Client: The target is NEDD8-like protein 2, a ubiquitin-like protein from Dictyostelium.

Target sequence: MNINLQFHSTGKRTELNFDETDKIELIKNSIRIMEGINPQEQKLIFDGKVLKDTSTLKSCGIKDGSTISVLFEKSSNFLK

Starting minibinder: SSEREEHMEFVARMKELFEKGLSEEEVQRRVREELKRGKPGELTREIIKDMGVEEFVKIVRKLWEASQ

Structure prediction before any mutation:
């Protein structure tokens, strides 16, 4: 299924293909390869909820054409 | 940063292999060969160490397909 990633920091929108049994951690790893940002610095938001790495796309209610918001800790100098 | 630039260059080189028609298995062999030589850069090697060569190559293929 095709999932839209909406990057808040840049306004970019990217479409990637996933399976409903894939875990959120795969999306974060895809972003890591694409942007070079560690998963710990990523927040993925869908339907008003922050998504857990171990959840499947199906268990989050994510479907073909869904949009996931991606937030980064934009200040990499920000130690939290 | 230069580390991110090296990483992006490596990802681009691996995407080019898919463009040339190499299979995931062939790209995996190329990545493993680079790792044996202490390459590519430290950021990329750390990413591959964390997720494994197979997942790394699967994701690179997804990124290549998305750019078609």
């Amino acid at each position: 299924m095709n999932i839209n990633l909406q990057f808040h920091s840049t306004g970019k929108r990217t479409e990637l293909n996933f399976d409903e049994t894939d875990k959120i951690e795969l999306i974060k790893n895809s972003i890591r390869i694409m942007e070079g940002i560690n998963p710990q610095e990523q927040k993925l938001i869908f339907d008003g909820k922050v998504l857990k790495d171990t959840s499947t796309l199906k268990s989050c209610g994510i479907k073909d054409g869904s949009t996931i918001s991606v937030l980064f800790e934009k200040s990499s100098n920000f130690l939290k | 940063s230069s580390e991110r630039e090296e990483h992006m260059e490596f990802v681009a080189r691996m995407k080019e292999l898919f463009e040339k028609g190499l299979s995931e298995e062939e790209v995996q062999r190329r990545v493993r060969e680079e790792l044996k030589r202490g390459k590519p850069g430290e950021l990329t090697r750390e990413i591959i160490k964390d997720m494994g060569v197979e997942e790394f190559v699967k994701i690179v293929r997804k990124l290549w397909e998305a750019s078609q």

How does the binder sit?

Consultant: All structures and outcomes here come from computed predictions, with no measured affinities behind them. The binder's first, third and fourth helices gather around a target helix. Binder Val11, Met51, Phe56, Ile59 and Leu63 surround target Ile33, whose backbone hydrogen-bonds with binder His7. Target Arg32 rests against binder Ile47 and forms a salt bridge with binder Asp50. Binder Glu55 hydrogen-bonds to target Asn29, and binder Lys62 to the backbone of target Asn17. From here on, residues belong to the binder unless I assign them to the target.

Client: What does E42P+L63I do?

Consultant: It ranks better and becomes the working design. In helix 4, Ile63 keeps leucine's packing against target Ile33 and Met34 but gives up target Leu16. Position 42, in helix 3, has no lasting target contact either way. The contacts don't explain the gain, and either change could be responsible.

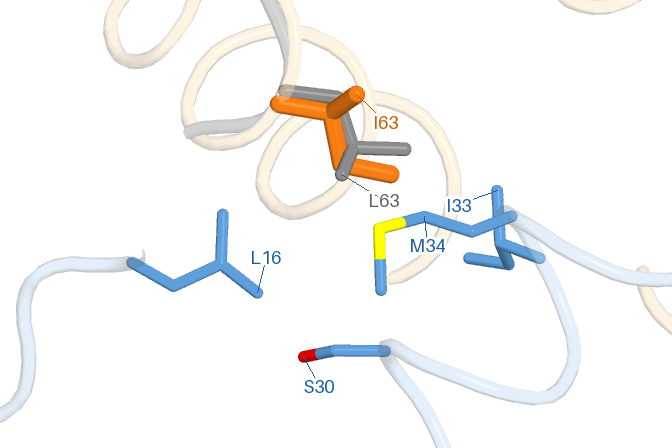
L63I beside target Leu16, Ile33 and Met34, with the old side chain gray, the new one orange and target residues blue. In every panel, a dashed line is a polar contact in that particular model; the text follows the consensus of the predictions, so the two can differ.

Client: And R4Y+V60E?

Consultant: That mutant comes out far behind in the prediction. In helix 1, Arg4 makes a salt bridge and a backbone hydrogen bond with target Glu35, whereas tyrosine only lies against target Glu35 and Gly36. Glu60, like valine, grazes target Ile33, but a charge beside that hydrophobic residue may be costly. Val11 also loses its packing there.

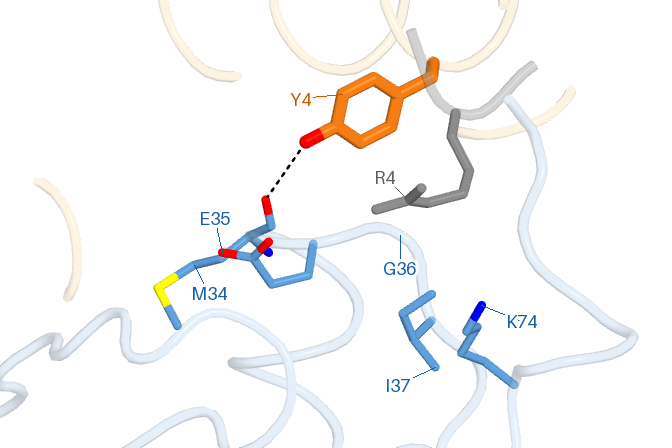
R4Y near target Glu35, Gly36 and Ile37.

Client: How about S2P+M8F?

Consultant: The pair is predicted to be beneficial and is carried forward. Met8 only brushes target Met34 and Glu35, while Phe8 settles against the latter, perhaps because its ring offers a broader surface. Position 2 has no stable target contact. Elsewhere, Glu55 regains its hold on target Leu26 and Asn29, and Arg4 loses its salt bridge.

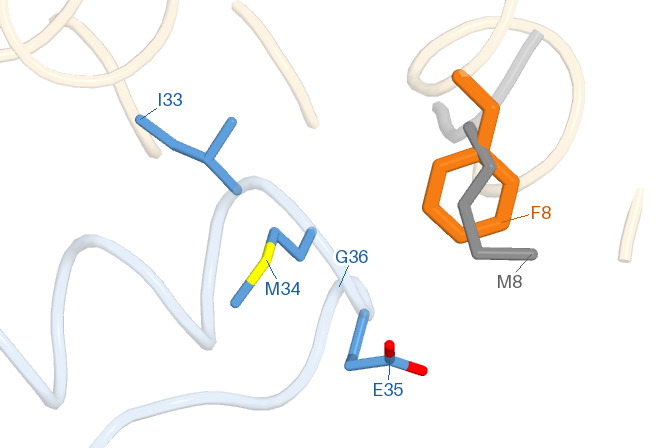
M8F beside target Met34, Glu35 and Gly36.

Client: What happens with R4Y+E55R?

Consultant: It ranks far worse than the working design. Tyr4 replaces a hydrogen bond to the backbone of target Glu35 with packing against target Gly36. Arg55 finds a salt bridge with target Glu25 but leaves target Leu26 and Asn29. The new charge pair apparently cannot repay those losses.

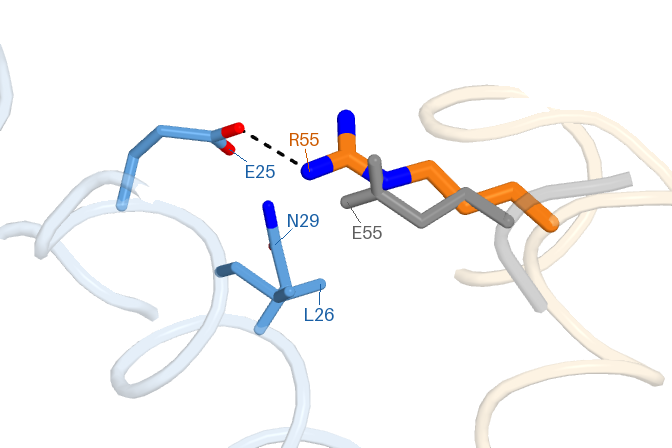
E55R with target Glu25, Leu26 and Asn29.

Client: And R4E+F56M?

Consultant: This one ranks worse. Glu4 loses arginine's backbone hydrogen bond and just skims target Asn77; target Glu35 may repel it. Met56 still meets target Ile33, though a flexible chain may cover it less well than phenylalanine's ring.

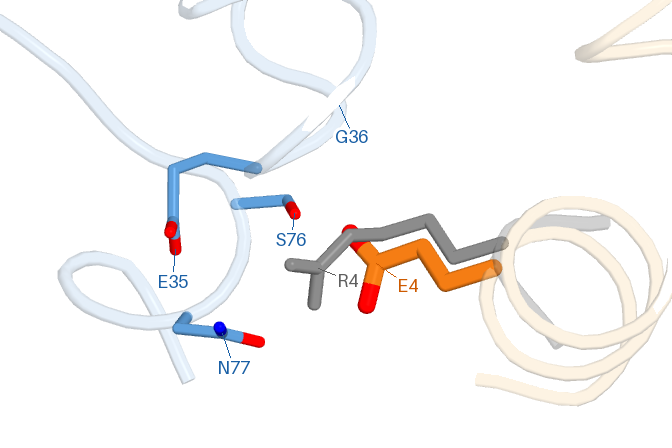
R4E with target Glu35, Gly36 and Asn77.

Client: What about F56I+A66I?

Consultant: It is predicted to be strongly deleterious. Ile56 stays against target Ile33, and Ile66 makes fuller contact than alanine with the target strand, at Leu16 and Asn17. Arg4 recovers its salt bridge, but Glu55 lets go of target Leu26 and Asn29. The pair may alter how helix 4 lies.

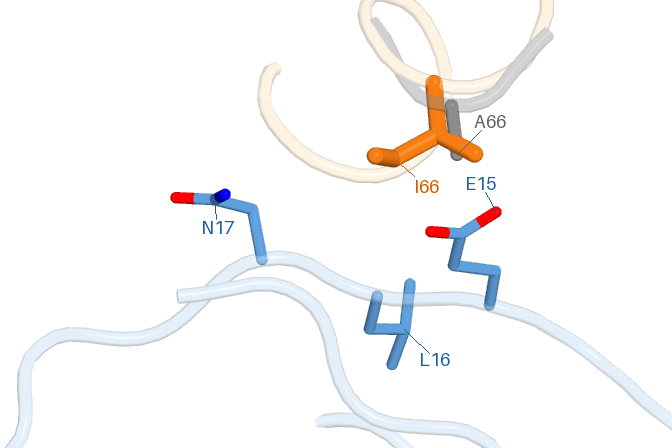
A66I beside target Glu15, Leu16 and Asn17.

Client: How does D50E+E55S fare?

Consultant: The prediction puts it far behind. In helix 3, Glu50 preserves aspartate's salt bridge with target Arg32. Ser55 has no consistent contact, probably being too short to reach target Leu26 and Asn29. That is the visible loss, although the longer acid at 50 could also contribute.

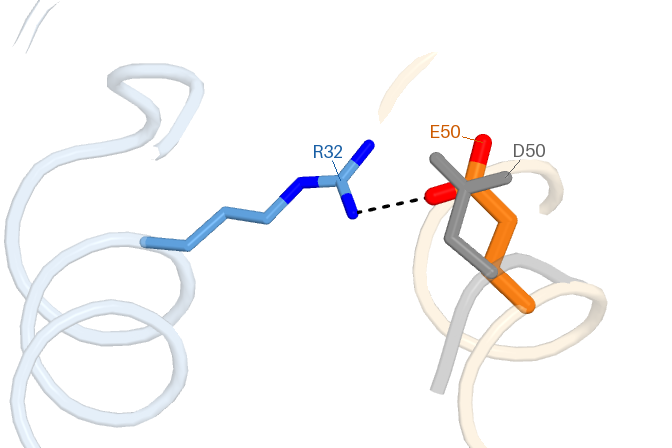
D50E next to target Arg32.

Client: And F8K+I63F?

Consultant: That mutant ranks far worse. Lys8 exchanges ring packing for a salt bridge with target Glu35. Phe63 spreads across target Thr14, Leu16, Ser30 and Met34 but leaves target Ile33, as does Val11, and Glu55 loses its contacts. The larger ring may wedge the binder away from the central patch despite the contacts gained.

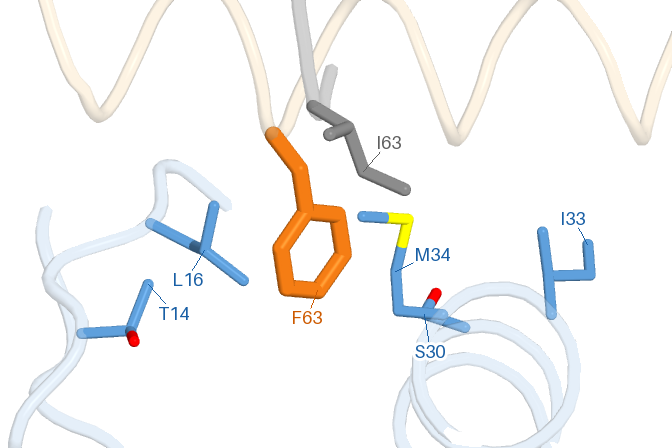
I63F among target Thr14, Leu16, Ser30, Ile33 and Met34.

Client: What does F8L+D50V do?

Consultant: It comes out far behind in the prediction. Leu8 lies against target Glu35 as phenylalanine does, but uncharged Val50 scarcely reaches target Arg32 and cannot form the salt bridge. Glu55 also disengages. Losing these polar contacts is a plausible cause.

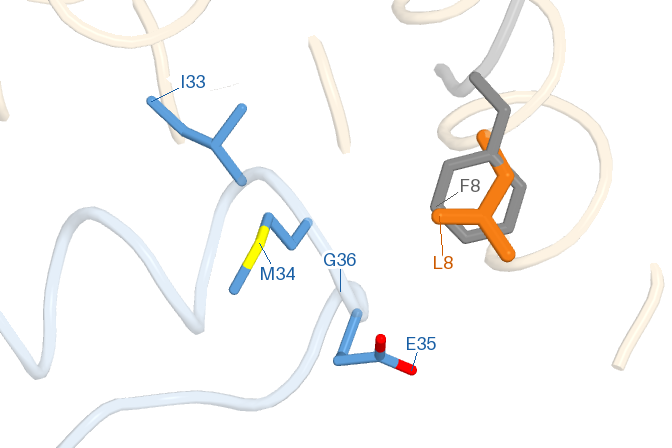
F8L near target Met34, Glu35 and Gly36.

Client: And E55N+I63R?

Consultant: It ranks far worse, and the binder cannot be placed reliably, so the new contacts are unknown. Arg63 would bring a charge to where isoleucine meets hydrophobic target Ile33 and Met34. The shorter Asn55 might fail to reach target Leu26 and Asn29.

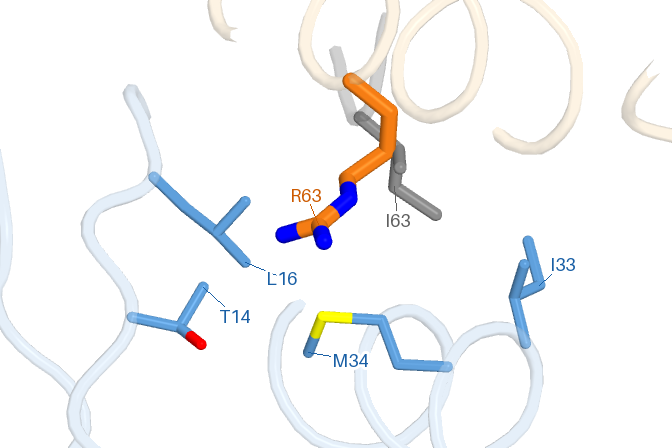
I63R with target Thr14, Leu16, Ile33 and Met34.

Client: How about R4K+I59A?

Consultant: The predicted effect is strongly deleterious. Ile59 nestles among target Leu26, Asn29, Ser30 and Ile33, while alanine hardly reaches the surface and probably leaves a hollow. Lys4 rests against target Gly36 without arginine's backbone hydrogen bond, and Glu55 loses its bond to target Asn29.

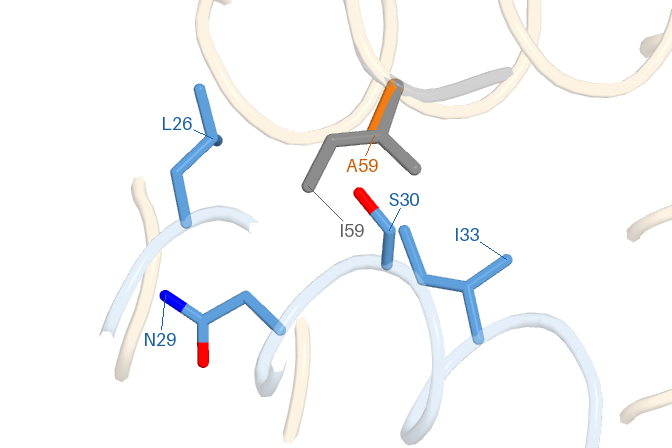
I59A among target Leu26, Asn29, Ser30 and Ile33.

Client: What happens with L43M+K58M?

Consultant: It comes out ahead in the prediction, and both changes join the working design. Lys58, in helix 4, only grazes target Leu26, whereas methionine packs against it, plausibly a better match for a nonpolar neighbor. Met43, in helix 3, gains a light touch on target Gly36, and Arg4 adds a hydrogen bond to that residue's backbone. The credit can't be divided between the changes.

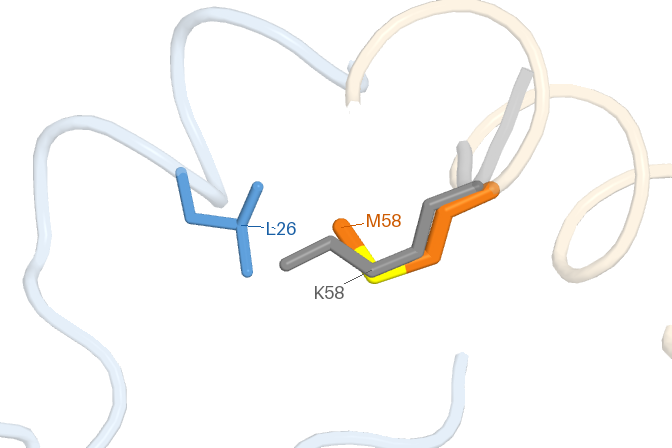
K58M beside target Leu26.

Client: And F8Y+V60W?

Consultant: This mutant ranks far worse. Tyr8 adds only a hydroxyl, yet loses phenylalanine's close fit against target Glu35 and Gly36. Trp60 presses on target Ile33 more than valine does, but Val11 comes off it and Lys62 leaves target Phe18. The added bulk may disturb the surrounding fit.

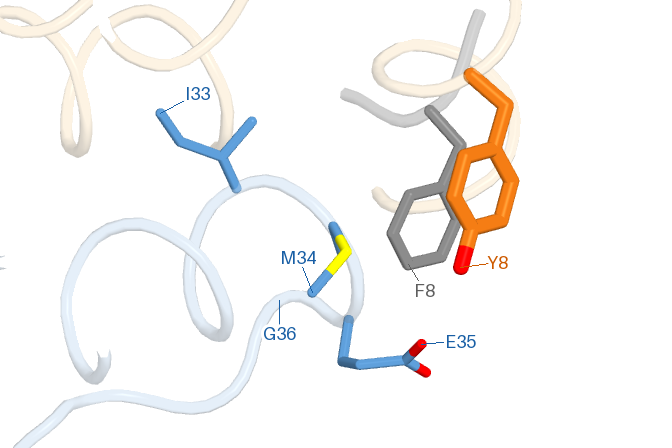
F8Y near target Met34, Glu35 and Gly36.

Client: What about H7E+E46I?

Consultant: It falls far behind in the prediction. Glutamate cannot donate His7's hydrogen bond to the backbone of target Ile33, and Ile46 loses a faint contact with target Arg32. Neither new residue engages the target steadily. Asp50's salt bridge and some Arg4 and Phe8 contacts also disappear, suggesting that helices 1 and 3 both loosen.

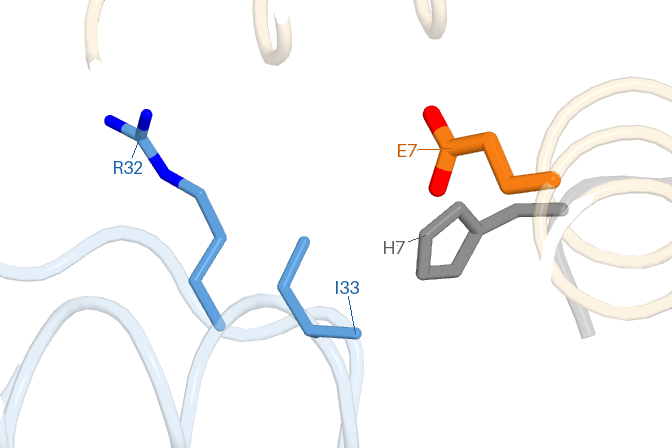
H7E beside target Arg32 and Ile33.

Client: How does E46L+I59M fare?

Consultant: It is predicted to be strongly deleterious. Position 46 still only skims target Arg32. Met59 reaches target Phe18 but gives up target Asn29, while Lys62 loses target Phe18 and Arg4 its bond to target Gly36. Isoleucine's compact, branched shape may matter as much as its hydrophobicity.

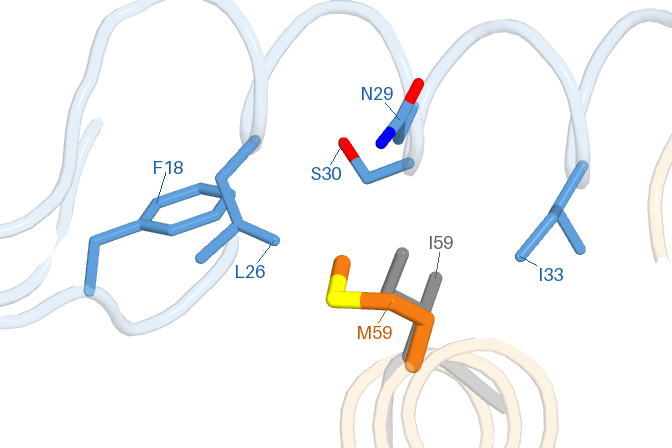
I59M among target Phe18, Leu26, Asn29, Ser30 and Ile33.

Client: And R4M+K15M?

Consultant: The pair is predicted to be neutral, so the working design stays. Met4 trades arginine's hydrogen bonds to the backbone of target Glu35 and Gly36 for packing against the latter. Position 15 has no stable target contact before or after. Those bonds therefore seem dispensable, unless Met15 compensates indirectly.

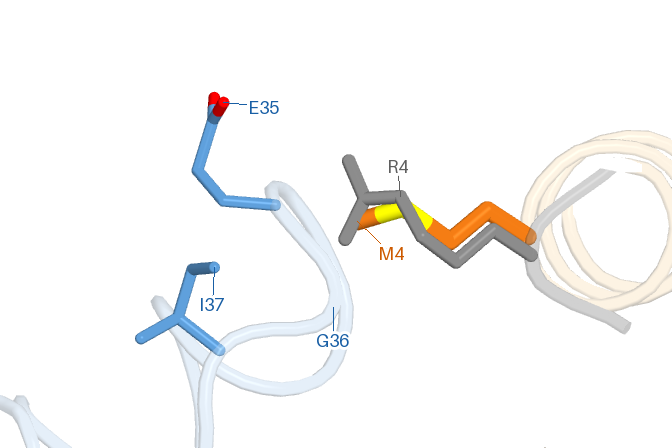
R4M near target Glu35, Gly36 and Ile37.

Client: What does E46I+I63P do?

Consultant: It ranks worse. Position 46 remains marginal, while Pro63 leaves target Ile33 and Met34 and merely brushes target Glu15 and Leu16. The binder shifts, bringing Lys62 and Trp64 against target Leu16. Proline lacks a backbone amide hydrogen and may distort helix 4.

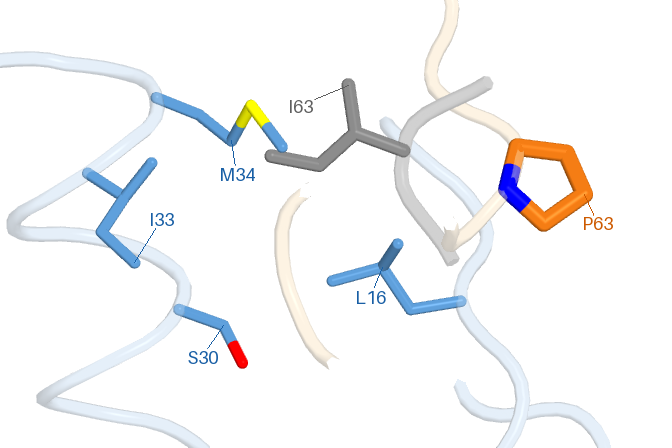
I63P with target Leu16, Ser30, Ile33 and Met34.

Client: And D50E+M51F?

Consultant: That mutant comes out far behind in the prediction. Glu50 retains the salt bridge, and Phe51 keeps methionine's contacts with target Asn29 and Ile33 while adding target Arg32. The contacts don't explain the drop, though both side chains are larger and crowding is possible.

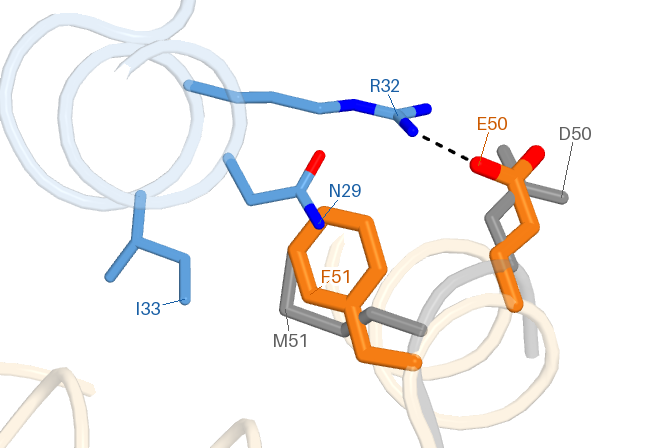
M51F and D50E beside target Asn29, Arg32 and Ile33.

Client: Which design is best overall?

Consultant: The one carrying S2P+M8F+E42P+L43M+K58M+L63I. It ranks far better than the start, and its interface is confidently predicted.

Final sequence: SPEREEHFEFVARMKELFEKGLSEEEVQRRVREELKRGKPGPMTREIIKDMGVEEFVMIVRKIWEASQ

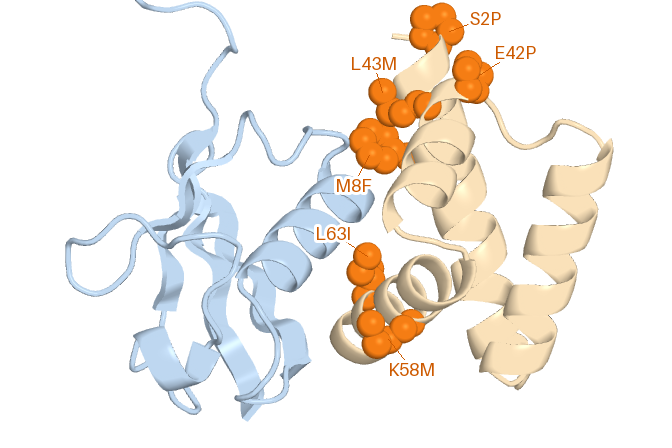
The final complex, with the target pale blue, the binder pale orange and side chains that differ from the start as orange spheres.

Client: What does this target want from a binder?

Consultant: The changes all come in pairs, so preferences at single positions are inferences. The predictions favor a fitted hydrophobic collar around target Ile33, made of Val11, Met51, Phe56 and branched isoleucines at 59 and 63. At its edges they favor nonpolar cover, with Phe8 over target Glu35 and Gly36, and Met58 against target Leu26.

They also favor polar groups of suitable reach: His7 for the backbone of target Ile33, the short acid Asp50 alongside Ile47 for target Arg32, and Glu55 for target Asn29. Lys62 meets the target strand at Asn17 and Phe18. Arg4 bonds to the target backbone, although methionine appears tolerable there.

The things to avoid are shortening or reversing the charge of Glu55, lengthening or neutralizing Asp50, shrinking or unbranching Ile59, an acid at 7, charge or large rings at 60 and 63, and proline at 63. In these predictions, an added contact seldom helps when established ones around the target helix are lost.